The target is a DUF2383 domain-containing protein from Acidobacteriota.

Target sequence: MDENNVISVVENLIETNRDGQKGYKDAAEHVKRPDLKTYFNEQSMERGRFAMELQAELAKLGKPDKKVSGSAGGAMHRAWIDTKVALGGGDKTILESVEAGEDDAKDTYNKALSGNLPETVKAMVQRQAASVQRAHDKVRDLRDQAKAAA

Starting minibinder sequence: SEEEYYKKVAKIMIFLYLKFKEIYKKLLKELIDLIENGDGDEKTKNKIERLKKDLKRVERALKEIKDYMEDNYEELKKYSKEFEIFYKKYLN

Predicted structure:
């Protein structure tokens, strides 16, 4: 895998984590259950840490000043979540929206790992992917519990 | 009041649908330009995939907005002629 391809993969992962960071923070501000608020804030901080780790790798690859923000699609996803909450959506609605975003993040990590990442990057990406997978599964279970309680 | 609520919802739904549709068209144009004019290298392929991911997110949001308008069509139509005209023009 050439250096430009690795840079592009790392940039995509930074974007995904910035979307996740903002998405979890936004969700935490809206949920009413204190346990969900705590969990979502923790996940927001973790995604911020993942983005910083990936930015450090970007610097090693010759891009120390490259800034990667979240995506346009992620911003619209959050705007629609905010609207659904304003229209009366509760914690179930927020969980459904967060799960959809986490499904996207999980797929992005799996795709990154299906390529030939250098060993210097691969271990970090595998660790981050495992954390994203656990968060996805937990959010899915919480969403399903909220559906059953309705 | 129910009238004030649904008039406000109608304005919000129209605004969001049109705004997200505008952004969708811009992203789609960028994707098509890359496919037609790109070098076919791995950097271009990765950018195409990022745009496809973004388009999927916007499509999902547009579908949910459309579903909401369909589910609430009778109430929105009852209190907003603007909504009825919009719906027939863009979604019918």

Every structure and binding outcome described here comes from computation, not from measurement.

The first variant puts leucine in place of the binder's Ala61, in helix 2, and predicted binding is improved. Alanine only grazes the target's Trp80, whereas leucine lies against the target's Met76 and His77. The larger nonpolar side chain probably fills space that a methyl group leaves empty. This variant becomes the template, the design on which further swaps are made.

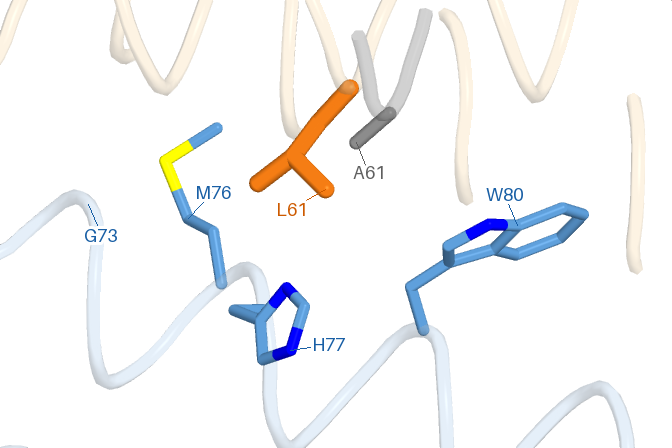
Leucine (orange) in place of the binder's Ala61 (gray), with the target's Gly73, Met76, His77 and Trp80 in blue. The close-ups each come from a single predicted structure, whose polar contacts are dashed; the discussion ignores those that don't recur across predictions.

With glutamate in place of Lys8, in helix 1, predicted binding is unchanged. Neither side chain makes a lasting contact with the target, which may be why reversing the charge matters so little. The template keeps lysine.

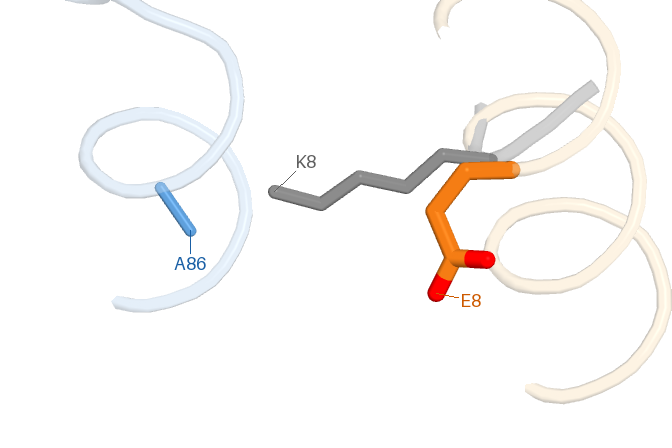
Glutamate in place of Lys8, shown with the target's Ala86.

Proline in place of Asp54, in helix 2, greatly reduces predicted binding. The aspartate forms hydrogen bonds with the target's Ser71 and the backbone of its Ala72 and Gly73, and proline loses them all. Lacking an amide hydrogen, proline may also disturb the binder's helix. Asp54 stays.

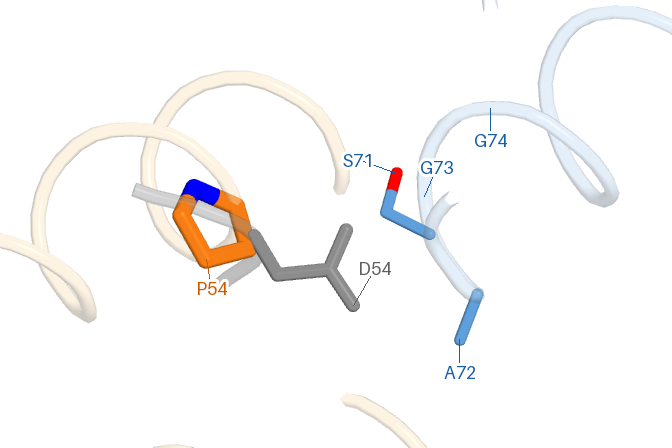
Proline in place of Asp54, shown with the target's Ser71, Ala72, Gly73 and Gly74.

When proline stands in place of Phe20, in helix 1, predicted binding is sharply reduced. The phenyl ring covers the target's Met76, Ala79 and Trp80, while proline reaches only Met76. Lost nonpolar contact and a strained helix are both plausible causes, and the swap is dropped.

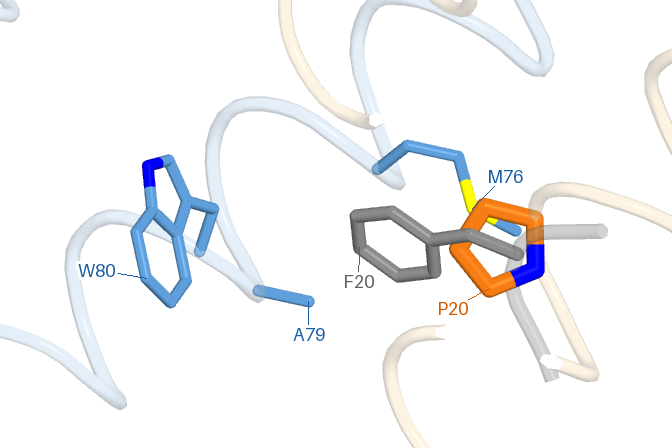
Proline in place of Phe20, shown with the target's Met76, Ala79 and Trp80.

Tryptophan in place of the same Phe20 leaves predicted binding unchanged. It retains the target's Met76 and Trp80 but not Ala79. The binder's Met13 and Leu16 lose touch with Trp80, while its Leu61 gains that contact and new hydrogen bonds form along helix 2. The larger ring seems to redistribute contacts without net benefit, so the template is kept.

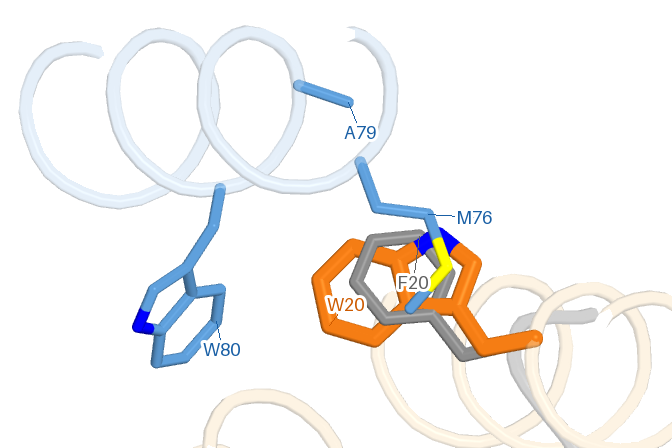
Tryptophan in place of Phe20, shown with the target's Met76, Ala79 and Trp80.

The next variant combines tyrosine in place of Phe20 with serine in place of Asn46, in helix 2, and predicted binding is improved. Tyrosine gives up the target's Ala79 and Trp80 but stays against Met76 and adds a hydrogen bond to its backbone. Serine preserves asparagine's contact with the target's Ser8 and its hydrogen bond to Glu11, though not the one to Ser8. Tyrosine's hydroxyl offers an appealing explanation, but neither swap is tested alone and the credit cannot be assigned. Both enter the template.

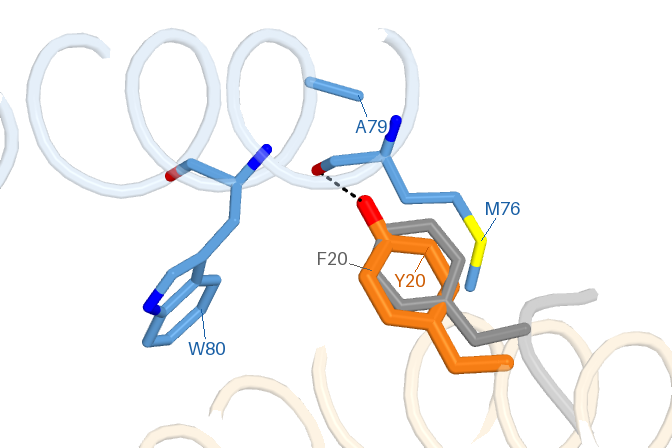
Tyrosine in place of Phe20, shown with the target's Met76, Ala79 and Trp80.

With asparagine in place of Asp54, predicted binding is reduced. The amide keeps the hydrogen bonds to the target's Ser71 and the Gly73 backbone but loses the one to the Ala72 backbone. A carboxylate accepts hydrogen bonds through both oxygens, which probably suits this cluster of donors better. The milder loss than with proline fits that reading, and aspartate remains.

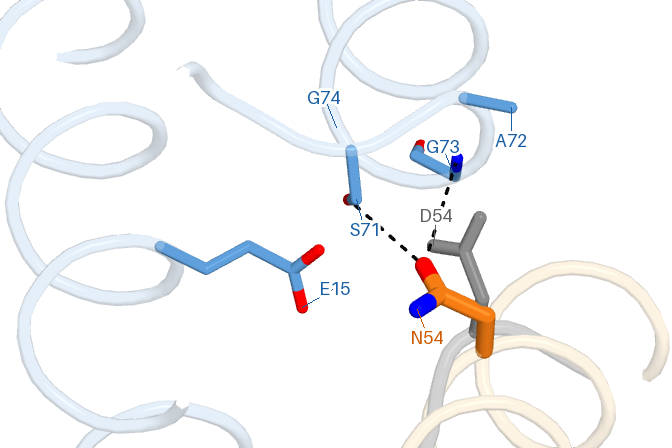
Asparagine in place of Asp54, shown with the target's Glu15, Ser71, Ala72, Gly73 and Gly74.

Arginine in place of Ile23, in helix 1, makes no appreciable difference to predicted binding. Both residues rest against the target's Met76, arginine presumably through the hydrocarbon part of its side chain. The template retains isoleucine.

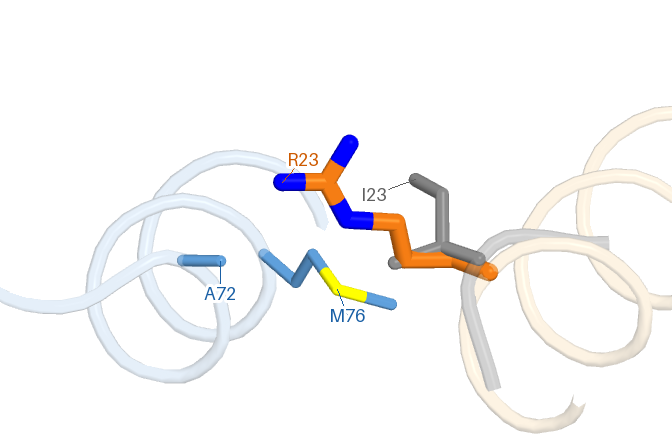
Arginine in place of Ile23, shown with the target's Ala72 and Met76.

For phenylalanine in place of Tyr68, in helix 2, predicted binding is unchanged. Either ring meets the target's Trp80 and Leu87, suggesting that the hydroxyl contributes little here. The swap is not carried forward.

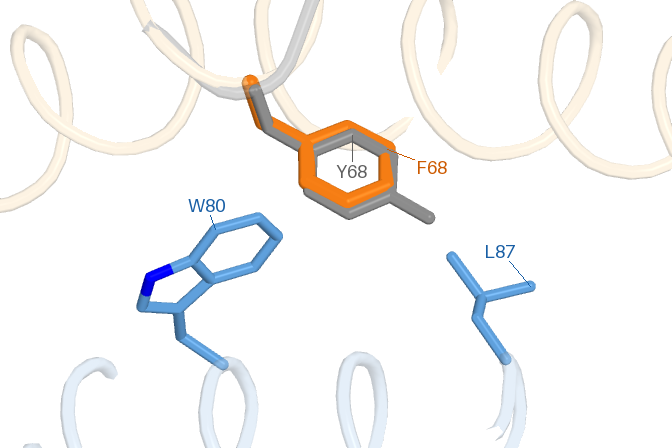
Phenylalanine in place of Tyr68, shown with the target's Trp80 and Leu87.

Isoleucine in place of Glu49, in helix 2, improves predicted binding. In the template the glutamate has no lasting partner, whereas isoleucine settles against the target's Ser8 and Asn12. Even polar residues offer surface for a nonpolar side chain to cover, and this closer fit is a likely source of the gain. Nearby, the binder's Lys45 acquires a salt bridge to the target's Asp2, and its Ser46 a backbone hydrogen bond with Ser8. Ile49 joins the template.

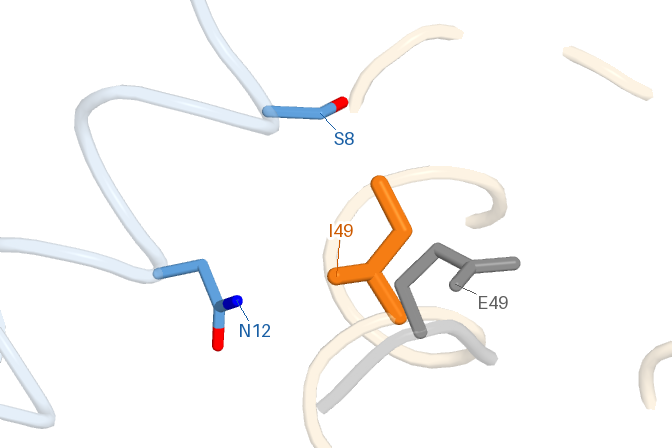
Isoleucine in place of Glu49, shown with the target's Ser8 and Asn12.

With lysine in place of Leu18, in helix 1, predicted binding stays level. Neither residue engages the target, so the added charge has no evident partner there. Leucine is retained.

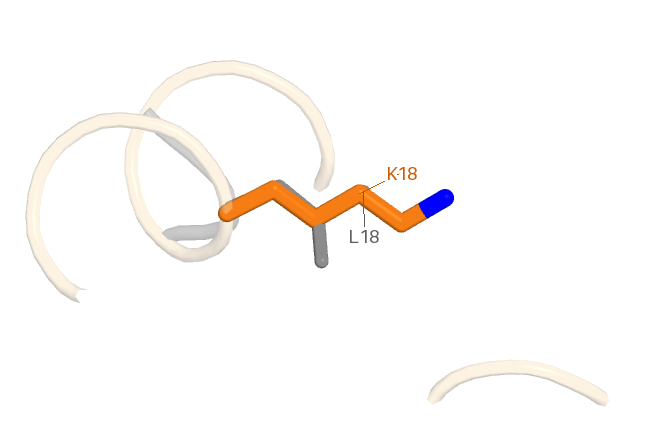
Lysine in place of Leu18, with no target residue near enough to be drawn.

Aspartate in place of Glu22, also in helix 1, leaves predicted binding unchanged. The swap shortens an acidic side chain that is out of contact with the target both before and after. The template stands.

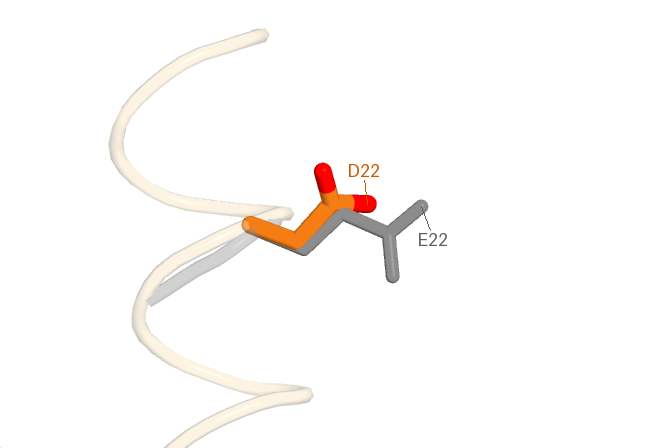
Aspartate in place of Glu22, with no target residue near enough to be drawn.

Another variant has leucine in place of both Lys45 and Ser46, in helix 2, and its predicted binding is reduced. Leu45 forfeits the salt bridge to the target's Asp2 and only brushes Asn5 and Ser8. Leu46 touches the target's Ser8 and Glu11 but lacks serine's hydrogen bonds to them, and the binder's Asp54 loses its bond to the Ala72 backbone. Trading polar partnerships for nonpolar bulk appears costly, although the two swaps cannot be separated. Neither is kept.

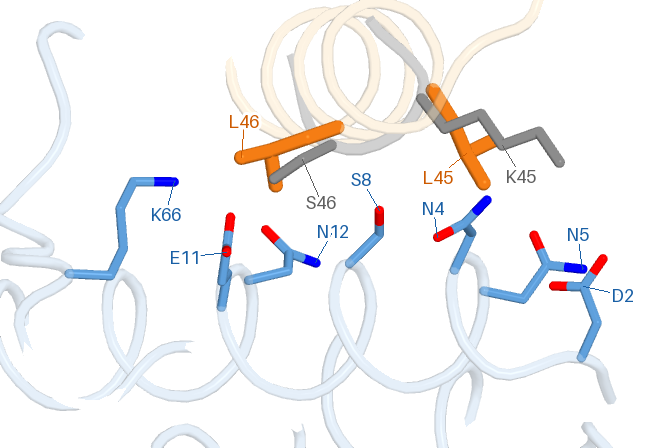
Leucine in place of Lys45 and Ser46, shown with target residues including Asp2, Asn5, Ser8 and Glu11.

When threonine is put in place of Ile23, predicted binding is unaffected. Like isoleucine and arginine, it touches the target's Met76, so this contact seems undemanding about size and polarity. Ile23 stays.

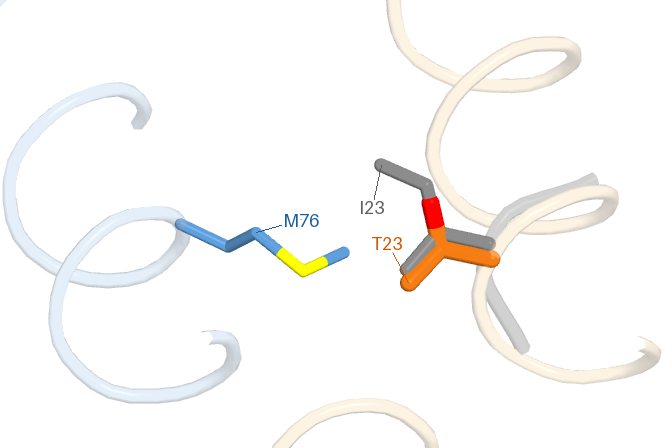
Threonine in place of Ile23, shown with the target's Met76.

Tryptophan in place of Arg57, in helix 2, reduces predicted binding by a wide margin. Arginine lies over the target's Gly73 and Gly74 and forms salt bridges with its Asp19 and Asp104. Tryptophan contacts the target's Gly73, His77, Gly101 and Asp104, but a neutral ring cannot supply the charge pairing, which probably accounts for much of the loss. Helix 1 also loosens, with the binder's Val9 leaving Leu87, its Leu16 leaving Thr83 and its Tyr20 losing the hydrogen bond to Met76. The template keeps arginine.

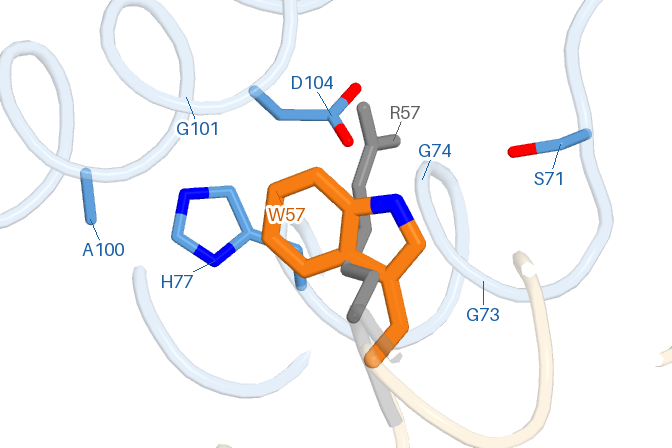
Tryptophan in place of Arg57, shown with target residues including Gly73, His77, Gly101 and Asp104.

With serine in place of Lys19 and threonine in place of Ile23, both in helix 1, predicted binding is unchanged. Binder position 19 has no lasting target contact with either side chain, and Thr23 again preserves the contact with the target's Met76. The pair is not adopted.

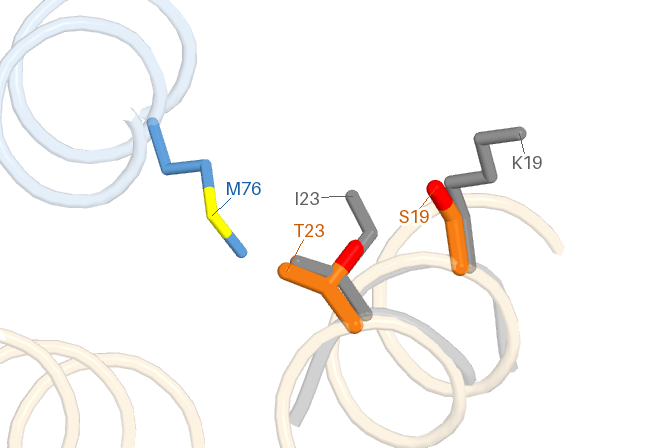
Serine in place of Lys19 and threonine in place of Ile23, shown with the target's Met76.

Glycine in place of Glu42, in helix 2, leaves predicted binding much as it was. Glutamate touches the target's Asn4 and Ile7 and pairs with Lys63, but also sits near the like charge of Glu11. Glycine merely skims the target's Asn4 and Ser8, so relief from repulsion may offset the lost contacts. Glu42 remains.

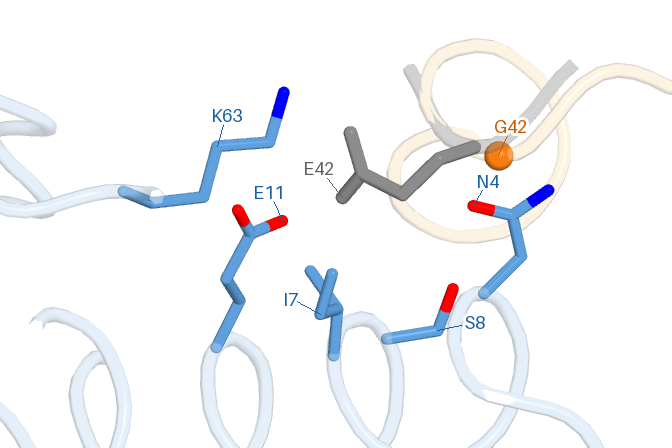
Glycine in place of Glu42, shown with the target's Asn4, Ile7, Ser8, Glu11 and Lys63.

The best design overall carries Tyr20, Ser46, Ile49 and Leu61. Its predicted binding is greatly improved over the starting design, and its interface is modelled with confidence.

Final sequence: SEEEYYKKVAKIMIFLYLKYKEIYKKLLKELIDLIENGDGDEKTKSKIIRLKKDLKRVERLLKEIKDYMEDNYEELKKYSKEFEIFYKKYLN

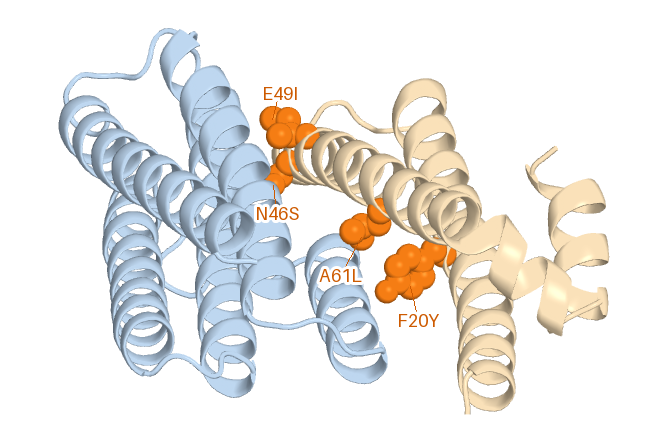
The final complex, with the target in pale blue, the binder in pale orange and the side chains that differ from the start as orange spheres.

Against this target, the predictions favor a binder that covers the largely nonpolar surface of Met76, His77, Trp80 and Leu87. Leucine serves better than alanine at binder position 61, and aromatic rings suit positions 20 and 68. The binder's Val9, Met13, Leu16, Val58 and Ile65 complete that cover, though none is varied here. Isoleucine is also favored at binder position 49, against the target's Ser8 and Asn12, while Tyr20 and Ser46 are supported as a pair.

At the polar sites, the predictions favor aspartate at binder position 54, accepting hydrogen bonds from the target's Ser71 to Gly73, and arginine at 57, bridging the target's Asp19 and Asp104. They argue against proline at 20 or 54, an amide at 54, tryptophan at 57 and leucines at 45 and 46 together. Binder positions 8, 18, 19, 22, 23 and 42 tolerate the swaps tried, with no predicted gain.